Design review of a nanobody against a Ceratobasidium CVNH domain protein

The target was a CVNH domain protein from Ceratobasidium sp. AG-Ba, possibly one domain of a longer chain: MSFSRNSRNIHLEGDATLVAECERAGGRGFANSTLNLNTCLGNIDGSFKWGQTDYSLTALNVRLEGTVLKARLQRAESAAEFKESQVNLDDHIENHNGQLRYTP

The starting binder was a 119-residue nanobody: EVQLVESGGGVVQPGGSLRLSCAASGSVSNIRYMAWYRQAPGKQRELVALISKSGTTKSADSVKGRFTISRVNAKDTVYLQMNSLRPEDTALYYCYMLTAEGDEFDVYWGQGTLVTVSS

The site spanned the target's helical Ser56, Leu57 and Thr58, strand residues Arg72, Gln74 and Phe82, and loop residues Leu60, Ala79 and Ala80. The binder's CDR1 and CDR2 met the helix, while CDR3 and nearby framework covered the strands and loops. Residues are numbered sequentially, without an antibody scheme. Every structure and every verdict on binding came from computation, and none was measured. Each trial modified the incumbent, the best design up to that point.

Trial 1. Proline went in place of Arg32 and asparagine in place of Tyr33 in CDR1, with glycine for Asp103 and lysine for Phe105 in CDR3. Arg32 had formed a salt bridge with target Asp15, Tyr33 had met target Thr58 and Gln74, Asp103 had bonded through its backbone to target Arg72, and Phe105 had lain against target Leu60, Arg72, Ala80 and Phe82. The substitutions were expected to weaken binding greatly. No reliable pose emerged, probably because several anchors disappeared together.

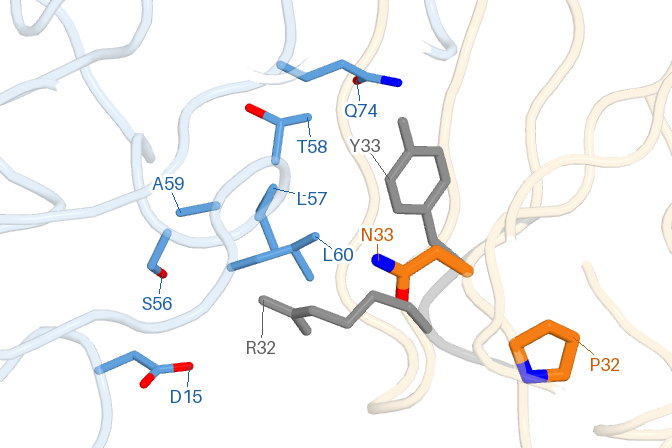
Asparagine for Tyr33 and proline for Arg32, laid onto the earlier pose near target Asp15, Thr58 and Gln74, with old side chains gray, new ones orange and target residues blue. Throughout, dashed lines are the polar contacts of just the one model drawn; the description keeps to bonds found in a majority of the models.

Trial 2. Isoleucine replaced Tyr33, which had rested on target Thr58 and hydrogen-bonded to Gln74, and tyrosine replaced Phe105, the ring beside target Leu60 and Phe82. This form was predicted to perform worse than the incumbent. Tyr105 kept most of the packing and bonded to the backbone of target Ala80, but Ile33 only grazed the helix. The new bond may not have repaid the contacts lost in CDR1.

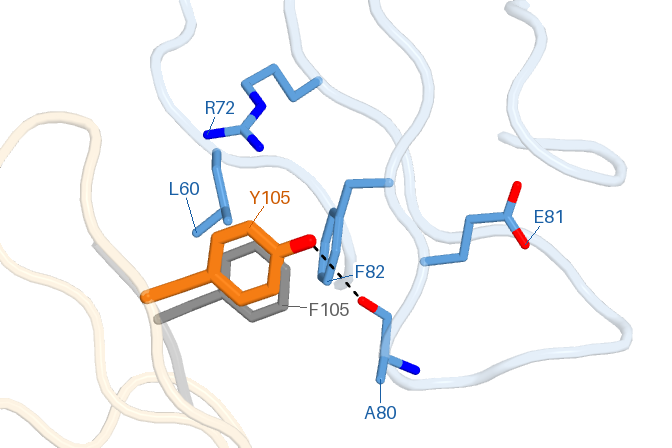
Tyrosine in place of Phe105, with target Leu60, Arg72, Ala80 and Phe82.

Trial 3. Valine went in place of Leu98, a CDR3 residue resting on target Phe82. Predicted affinity roughly matched the incumbent's, and the starting design stayed. Val98 still reached that ring, and the binder's framework Tyr37 gained a hydrogen bond to target Gln74. The shorter side chain apparently sufficed.

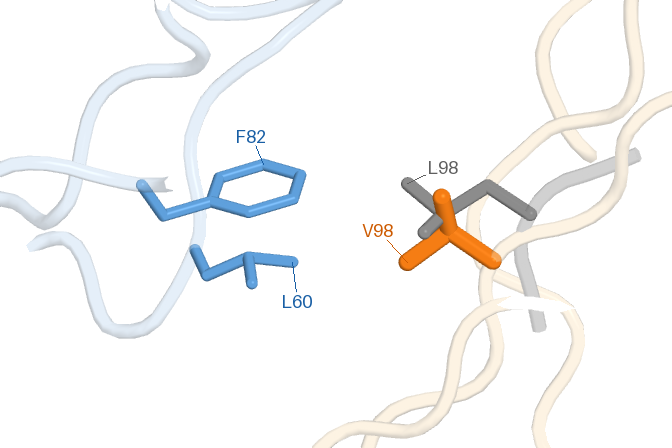
Valine in place of Leu98, with target Leu60 and Phe82.

Trial 4. Arginine replaced Tyr33 and leucine replaced Tyr96 in CDR3. Both tyrosines had hydrogen-bonded to target Gln74, and Tyr96 had also packed on target Ala79 and bonded to its backbone. The pair severely compromised predicted affinity. The complex could not be modelled with confidence. Removing both rings while adding a charge may have disrupted the middle of the interface.

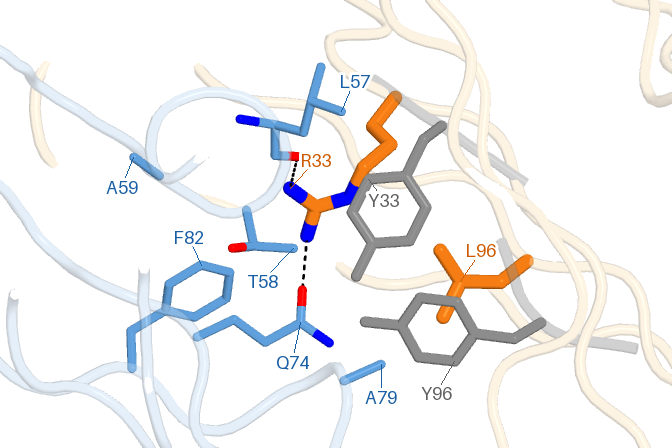
Arginine for Tyr33 and leucine for Tyr96, with target Thr58, Gln74 and Ala79.

Trial 5. Proline replaced Thr56, a CDR2 residue against target Leu57, and glutamate replaced Phe105, whose ring had spanned target Leu60, Arg72, Ala80 and Phe82. The variant was computed to perform worse than the incumbent. Glu105 formed a salt bridge with target Arg72 but kept its packing only on Leu60. Pro56 scarcely reached the helix, and the binder's Asp103 lost its backbone bond. An ion pair seemed a poor trade for that much nonpolar contact.

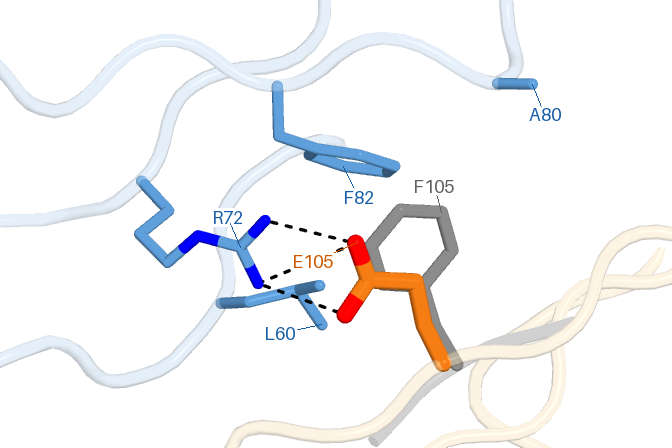
Glutamate in place of Phe105, with target Leu60, Arg72, Ala80 and Phe82.

Trial 6. Proline went in place of Val107, which had sat on target Ala80 near the end of CDR3. This was expected to weaken binding. Pro107 kept that contact, but the binder's Tyr33 left target Thr58 and its Tyr96 lost the bond to target Gln74. Proline's constrained backbone may have shifted how the binder sat.

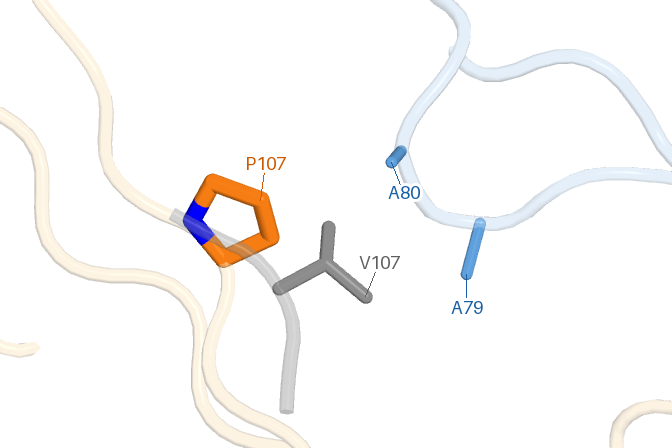
Proline in place of Val107, with target Ala79 and Ala80.

Trial 7. Histidine replaced Arg32, phenylalanine Leu50, aspartate Thr57 and serine Tyr96. Arg32 had paired with target Asp15, Tyr96 had held target Gln74 and Ala79, and the CDR2 residues Leu50 and Thr57 had only brushed the helix. This form was predicted to perform far worse than the incumbent. It gave no dependable pose. Losing the arginine and the aromatic ring was a plausible cause, though no substitution was isolated.

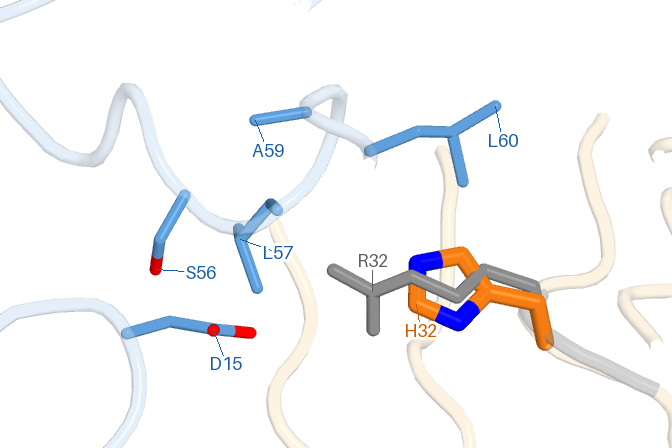
Histidine in place of Arg32, laid onto the earlier pose near target Asp15, Ser56 and Ala59.

Trial 8. Phenylalanine replaced Arg32, threonine Tyr33, tryptophan Phe105 and isoleucine Val107. The old CDR1 pair had engaged target Asp15, Gln74 and the helix, and the CDR3 pair had covered the patch around target Ala80. Computed affinity fell far below the incumbent's. The binder could not be placed reliably, perhaps because CDR1 lost its polar contacts just as CDR3 grew bulkier.

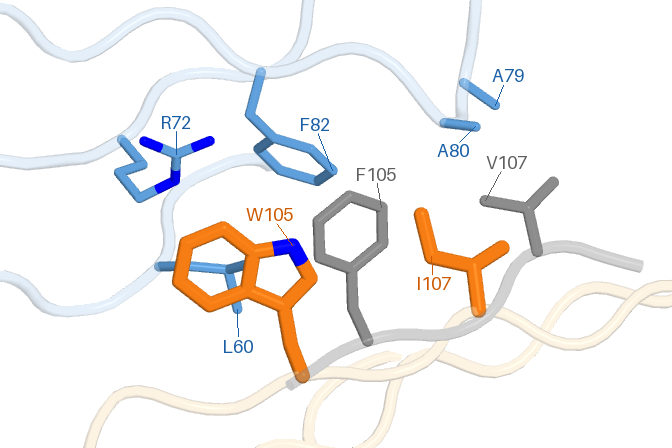
Tryptophan for Phe105 and isoleucine for Val107, with target Leu60, Arg72, Ala80 and Phe82.

Trial 9. Isoleucine replaced Tyr33, asparagine Ser52, valine Leu98 and tyrosine Phe105. Tyr33 had met target Thr58 and Gln74, Ser52 in CDR2 had lacked a stable contact, and Leu98 and Phe105 had shared target Phe82. The set boosted predicted affinity and became the incumbent. Ile33 packed on target Thr58 and Phe82, Asn52 on Leu57, and Val98 on Leu60 and Phe82, while Tyr105 bonded to the backbone of Phe82. The binder's Tyr37, Ala100 and Asp103 gained contacts with target Gln74, Leu60 and Asn61, respectively. Since Ile33 with Tyr105 had lost in trial 2, and Val98 alone had been neutral, the gain probably came from Asn52 or from the residues fitting together.

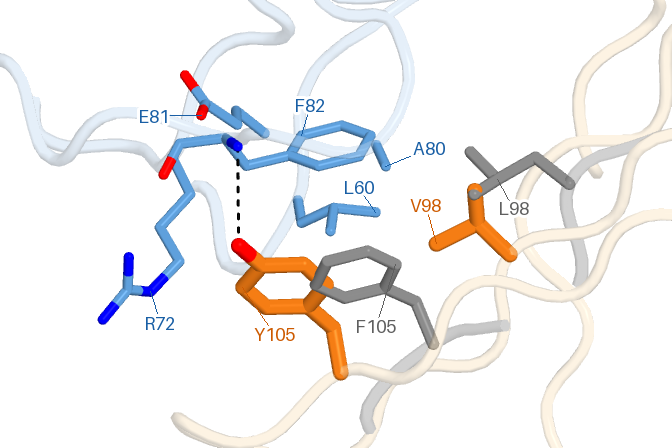
Tyrosine for Phe105 and valine for Leu98, with target Leu60, Arg72 and Phe82.

Trial 10. Isoleucine went in place of Val107, still resting on target Ala80. The variant was predicted to perform worse than the incumbent. Ile107 additionally reached target Phe82, and the binder's Leu50 met target Thr58, but Tyr105 lost its bond to the target backbone. The extra carbon may have crowded the neighbouring tyrosine.

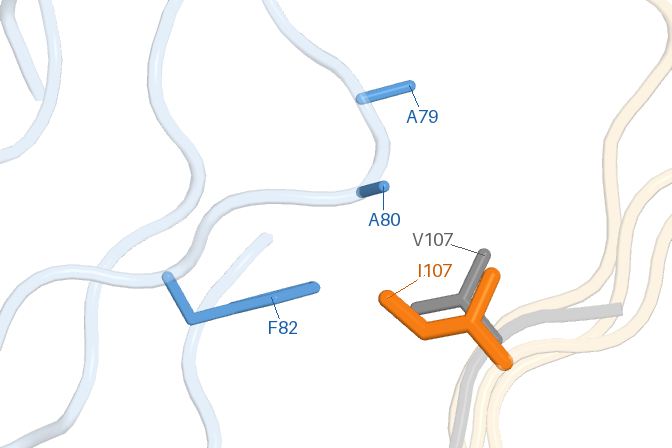
Isoleucine in place of Val107, with target Ala79, Ala80 and Phe82.

Trial 11. Phenylalanine went in place of Tyr96, which had packed on target Ala79 and hydrogen-bonded to its backbone and to Gln74. The substitution was expected to improve binding, and it was carried forward. Phe96 kept the packing without the bonds. The binder's Leu50 settled on target Thr58, while its Asp103 let go of target Asn61. With the binder's Tyr37 already serving target Gln74, the hydroxyl may not have repaid the cost of shedding its water.

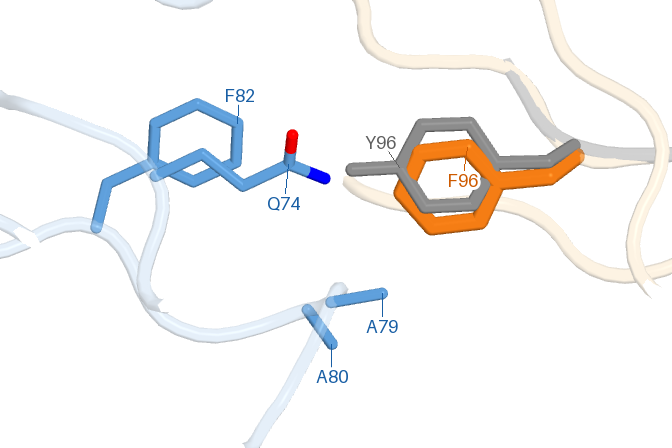
Phenylalanine in place of Tyr96, with target Gln74 and Ala79.

Trial 12. Leucine replaced Val98, which had touched target Leu60 and Phe82, and serine replaced Gly102, a CDR3 residue skimming target Asn61. This form was computed to perform far worse than the incumbent. Leu98 kept the same partners and Ser102 found none that lasted, but the binder's Ile33 and Tyr37 lost their hold on target Thr58, Phe82 and Gln74. Leucine, acceptable in the starting design, may have been too long for the repacked interface, although serine could have contributed.

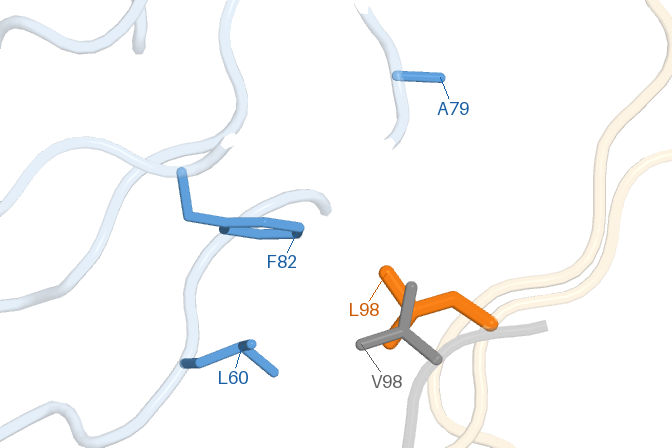
Leucine in place of Val98, with target Leu60, Ala79 and Phe82.

Trial 13. Threonine replaced Ser29, histidine Ile33, serine Lys53 and tyrosine Phe96. Ser29 and Lys53 had made no lasting contact, Ile33 had bridged target Thr58 and Phe82, and Phe96 had rested on target Ala79. Predicted affinity dropped far below the incumbent's. Thr29 and Ser53 stayed unengaged, and Tyr96 recovered its hydrogen bonds, but His33 and the binder's Leu50 no longer packed on target Thr58. Undoing trial 11 probably cost something, and polar histidine may have suited this surface poorly.

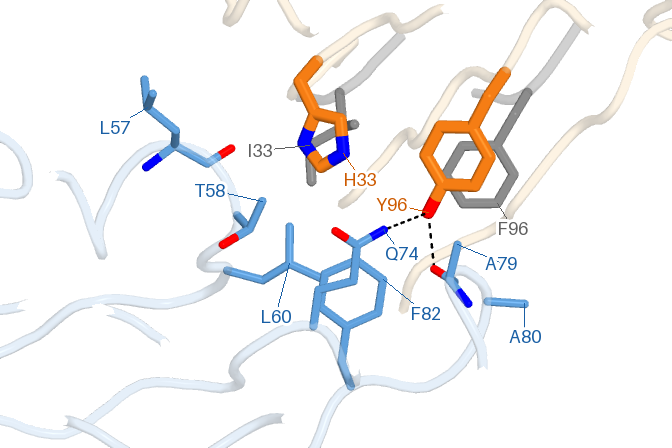
Histidine for Ile33 and tyrosine for Phe96, with target Thr58, Gln74, Ala79 and Phe82.

Trial 14. Asparagine went in place of Gly102, at the fringe of the interface by target Asn61. The substitution left predicted affinity about the same and was not kept. Asn102 made equally faint contact. Room for asparagine here suggested that leucine was the larger problem in trial 12, without proving it.

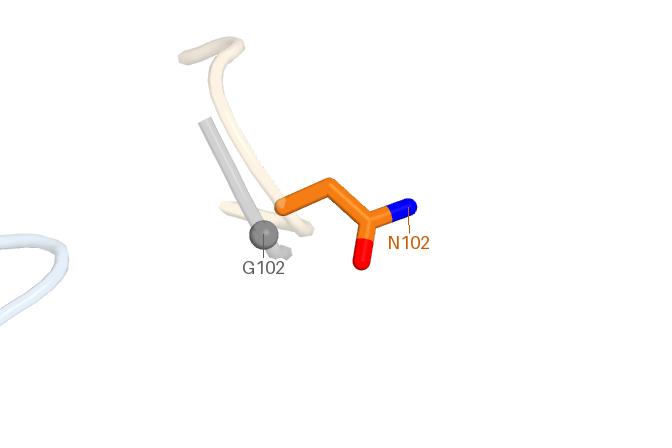
Asparagine in place of Gly102, with no target residue near enough to be drawn.

Trial 15. Leucine replaced Thr56 and tryptophan replaced Thr57 in CDR2. Thr56 had packed on target Leu57, which Thr57 had only grazed. The variant was predicted to outperform the incumbent and succeeded it. Leu56 covered target Asp54 as well as Leu57, and the binder's Asn52 gained hydrogen bonds to the backbone of target Ser56 and Leu57. Trp57 remained marginal. CDR2 seemed better seated on the helix, though neither substitution was tested alone.

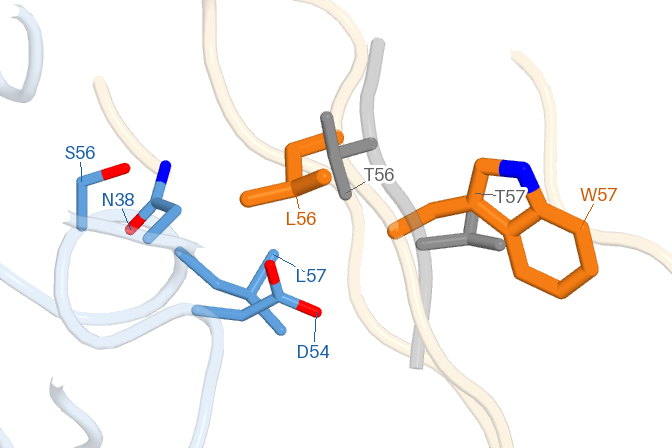
Leucine for Thr56 and tryptophan for Thr57, with target Asn38, Asp54, Ser56 and Leu57.

Trial 16. Lysine replaced Arg32, serine Asn52, leucine Val98 and phenylalanine Tyr105. Arg32 by then rested on target Leu60, Asn52 held the helix backbone, and Val98 and Tyr105 shared target Leu60 and Phe82. The set was expected to weaken binding greatly. Lys32, Leu98 and Phe105 still packed, but the backbone bonds from positions 52 and 105 vanished. The binder's Ile33 and Tyr37 lost the same contacts as in trial 12, again casting suspicion on Leu98.

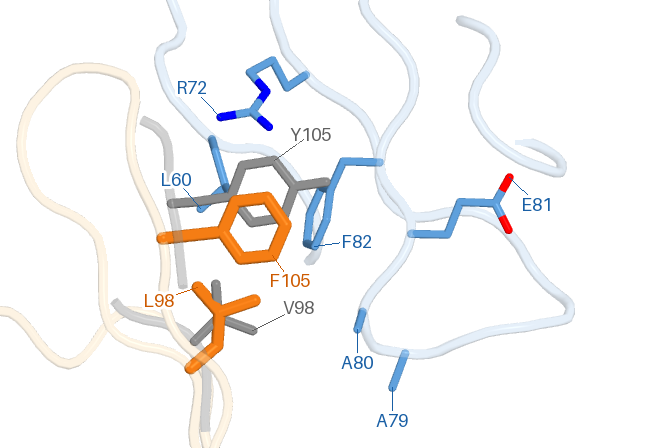
Phenylalanine for Tyr105 and leucine for Val98, with target Leu60, Arg72, Ala80 and Phe82.

Trial 17. Lysine replaced Arg32, which lay on target Leu60, and tryptophan replaced Leu50, which lay on target Leu57 and Thr58. This form was predicted to perform far worse than the incumbent. No trustworthy pose was found. Lys32 had allowed one in trial 16, so tryptophan's bulk against the helix was the likelier cause.

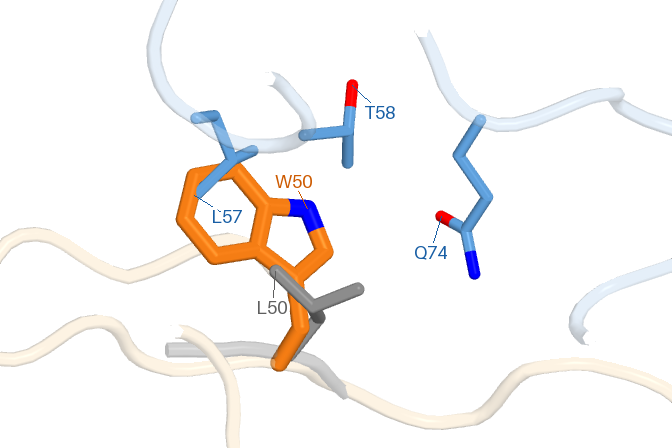
Tryptophan in place of Leu50, laid onto the earlier pose near target Leu57, Thr58 and Gln74.

The best design was that of trial 15, carrying Ile33, Asn52, Leu56, Trp57, Phe96, Val98 and Tyr105. Its interface was modelled with confidence, and its predicted binding far exceeded that of the start: EVQLVESGGGVVQPGGSLRLSCAASGSVSNIRIMAWYRQAPGKQRELVALINKSGLWKSADSVKGRFTISRVNAKDTVYLQMNSLRPEDTALYYCFMVTAEGDEYDVYWGQGTLVTVSS

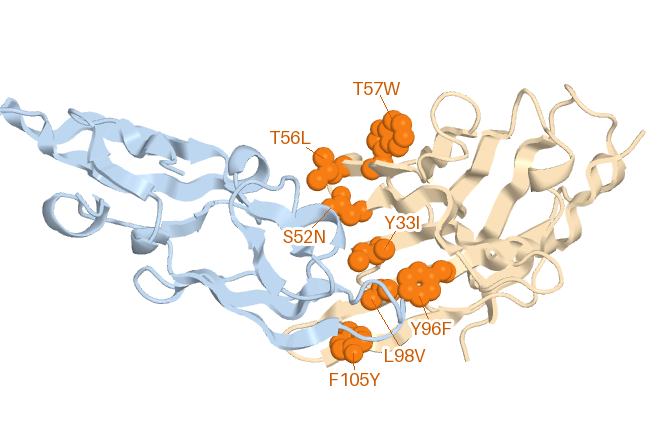
The final complex, with the target pale blue, the binder pale orange and side chains that differ from the start as orange spheres.

The predictions favored closely fitted nonpolar packing, supported by hydrogen bonds to the target's backbone. Around target Thr58, Leu60 and Phe82, they favored the binder's compact Ile33 and Val98 together with aromatic Tyr105, a combination that gained only when Asn52 was also present. The target's Ala79 and Ala80 suited binder Phe96, Trp109 and Val107, with Tyr37 supplying the bond to target Gln74. The helix around target Leu57 suited aliphatic Leu50 and Leu56, a backbone-bonding amide at 52 and packing from Lys58. Binder Arg32 was best left alone, although it was never changed in isolation.

The predictions disfavored proline or isoleucine at binder position 107 and, in the repacked interface, a hydroxyl on the ring at 96. Variants with a large ring at 50, a charge at 105, a nonaromatic residue at 96 or a return to leucine at 98 also fared badly, always alongside other substitutions. An added salt bridge or extra contact did not by itself secure better predicted binding, and side chains that left their neighbours seated appeared to matter more.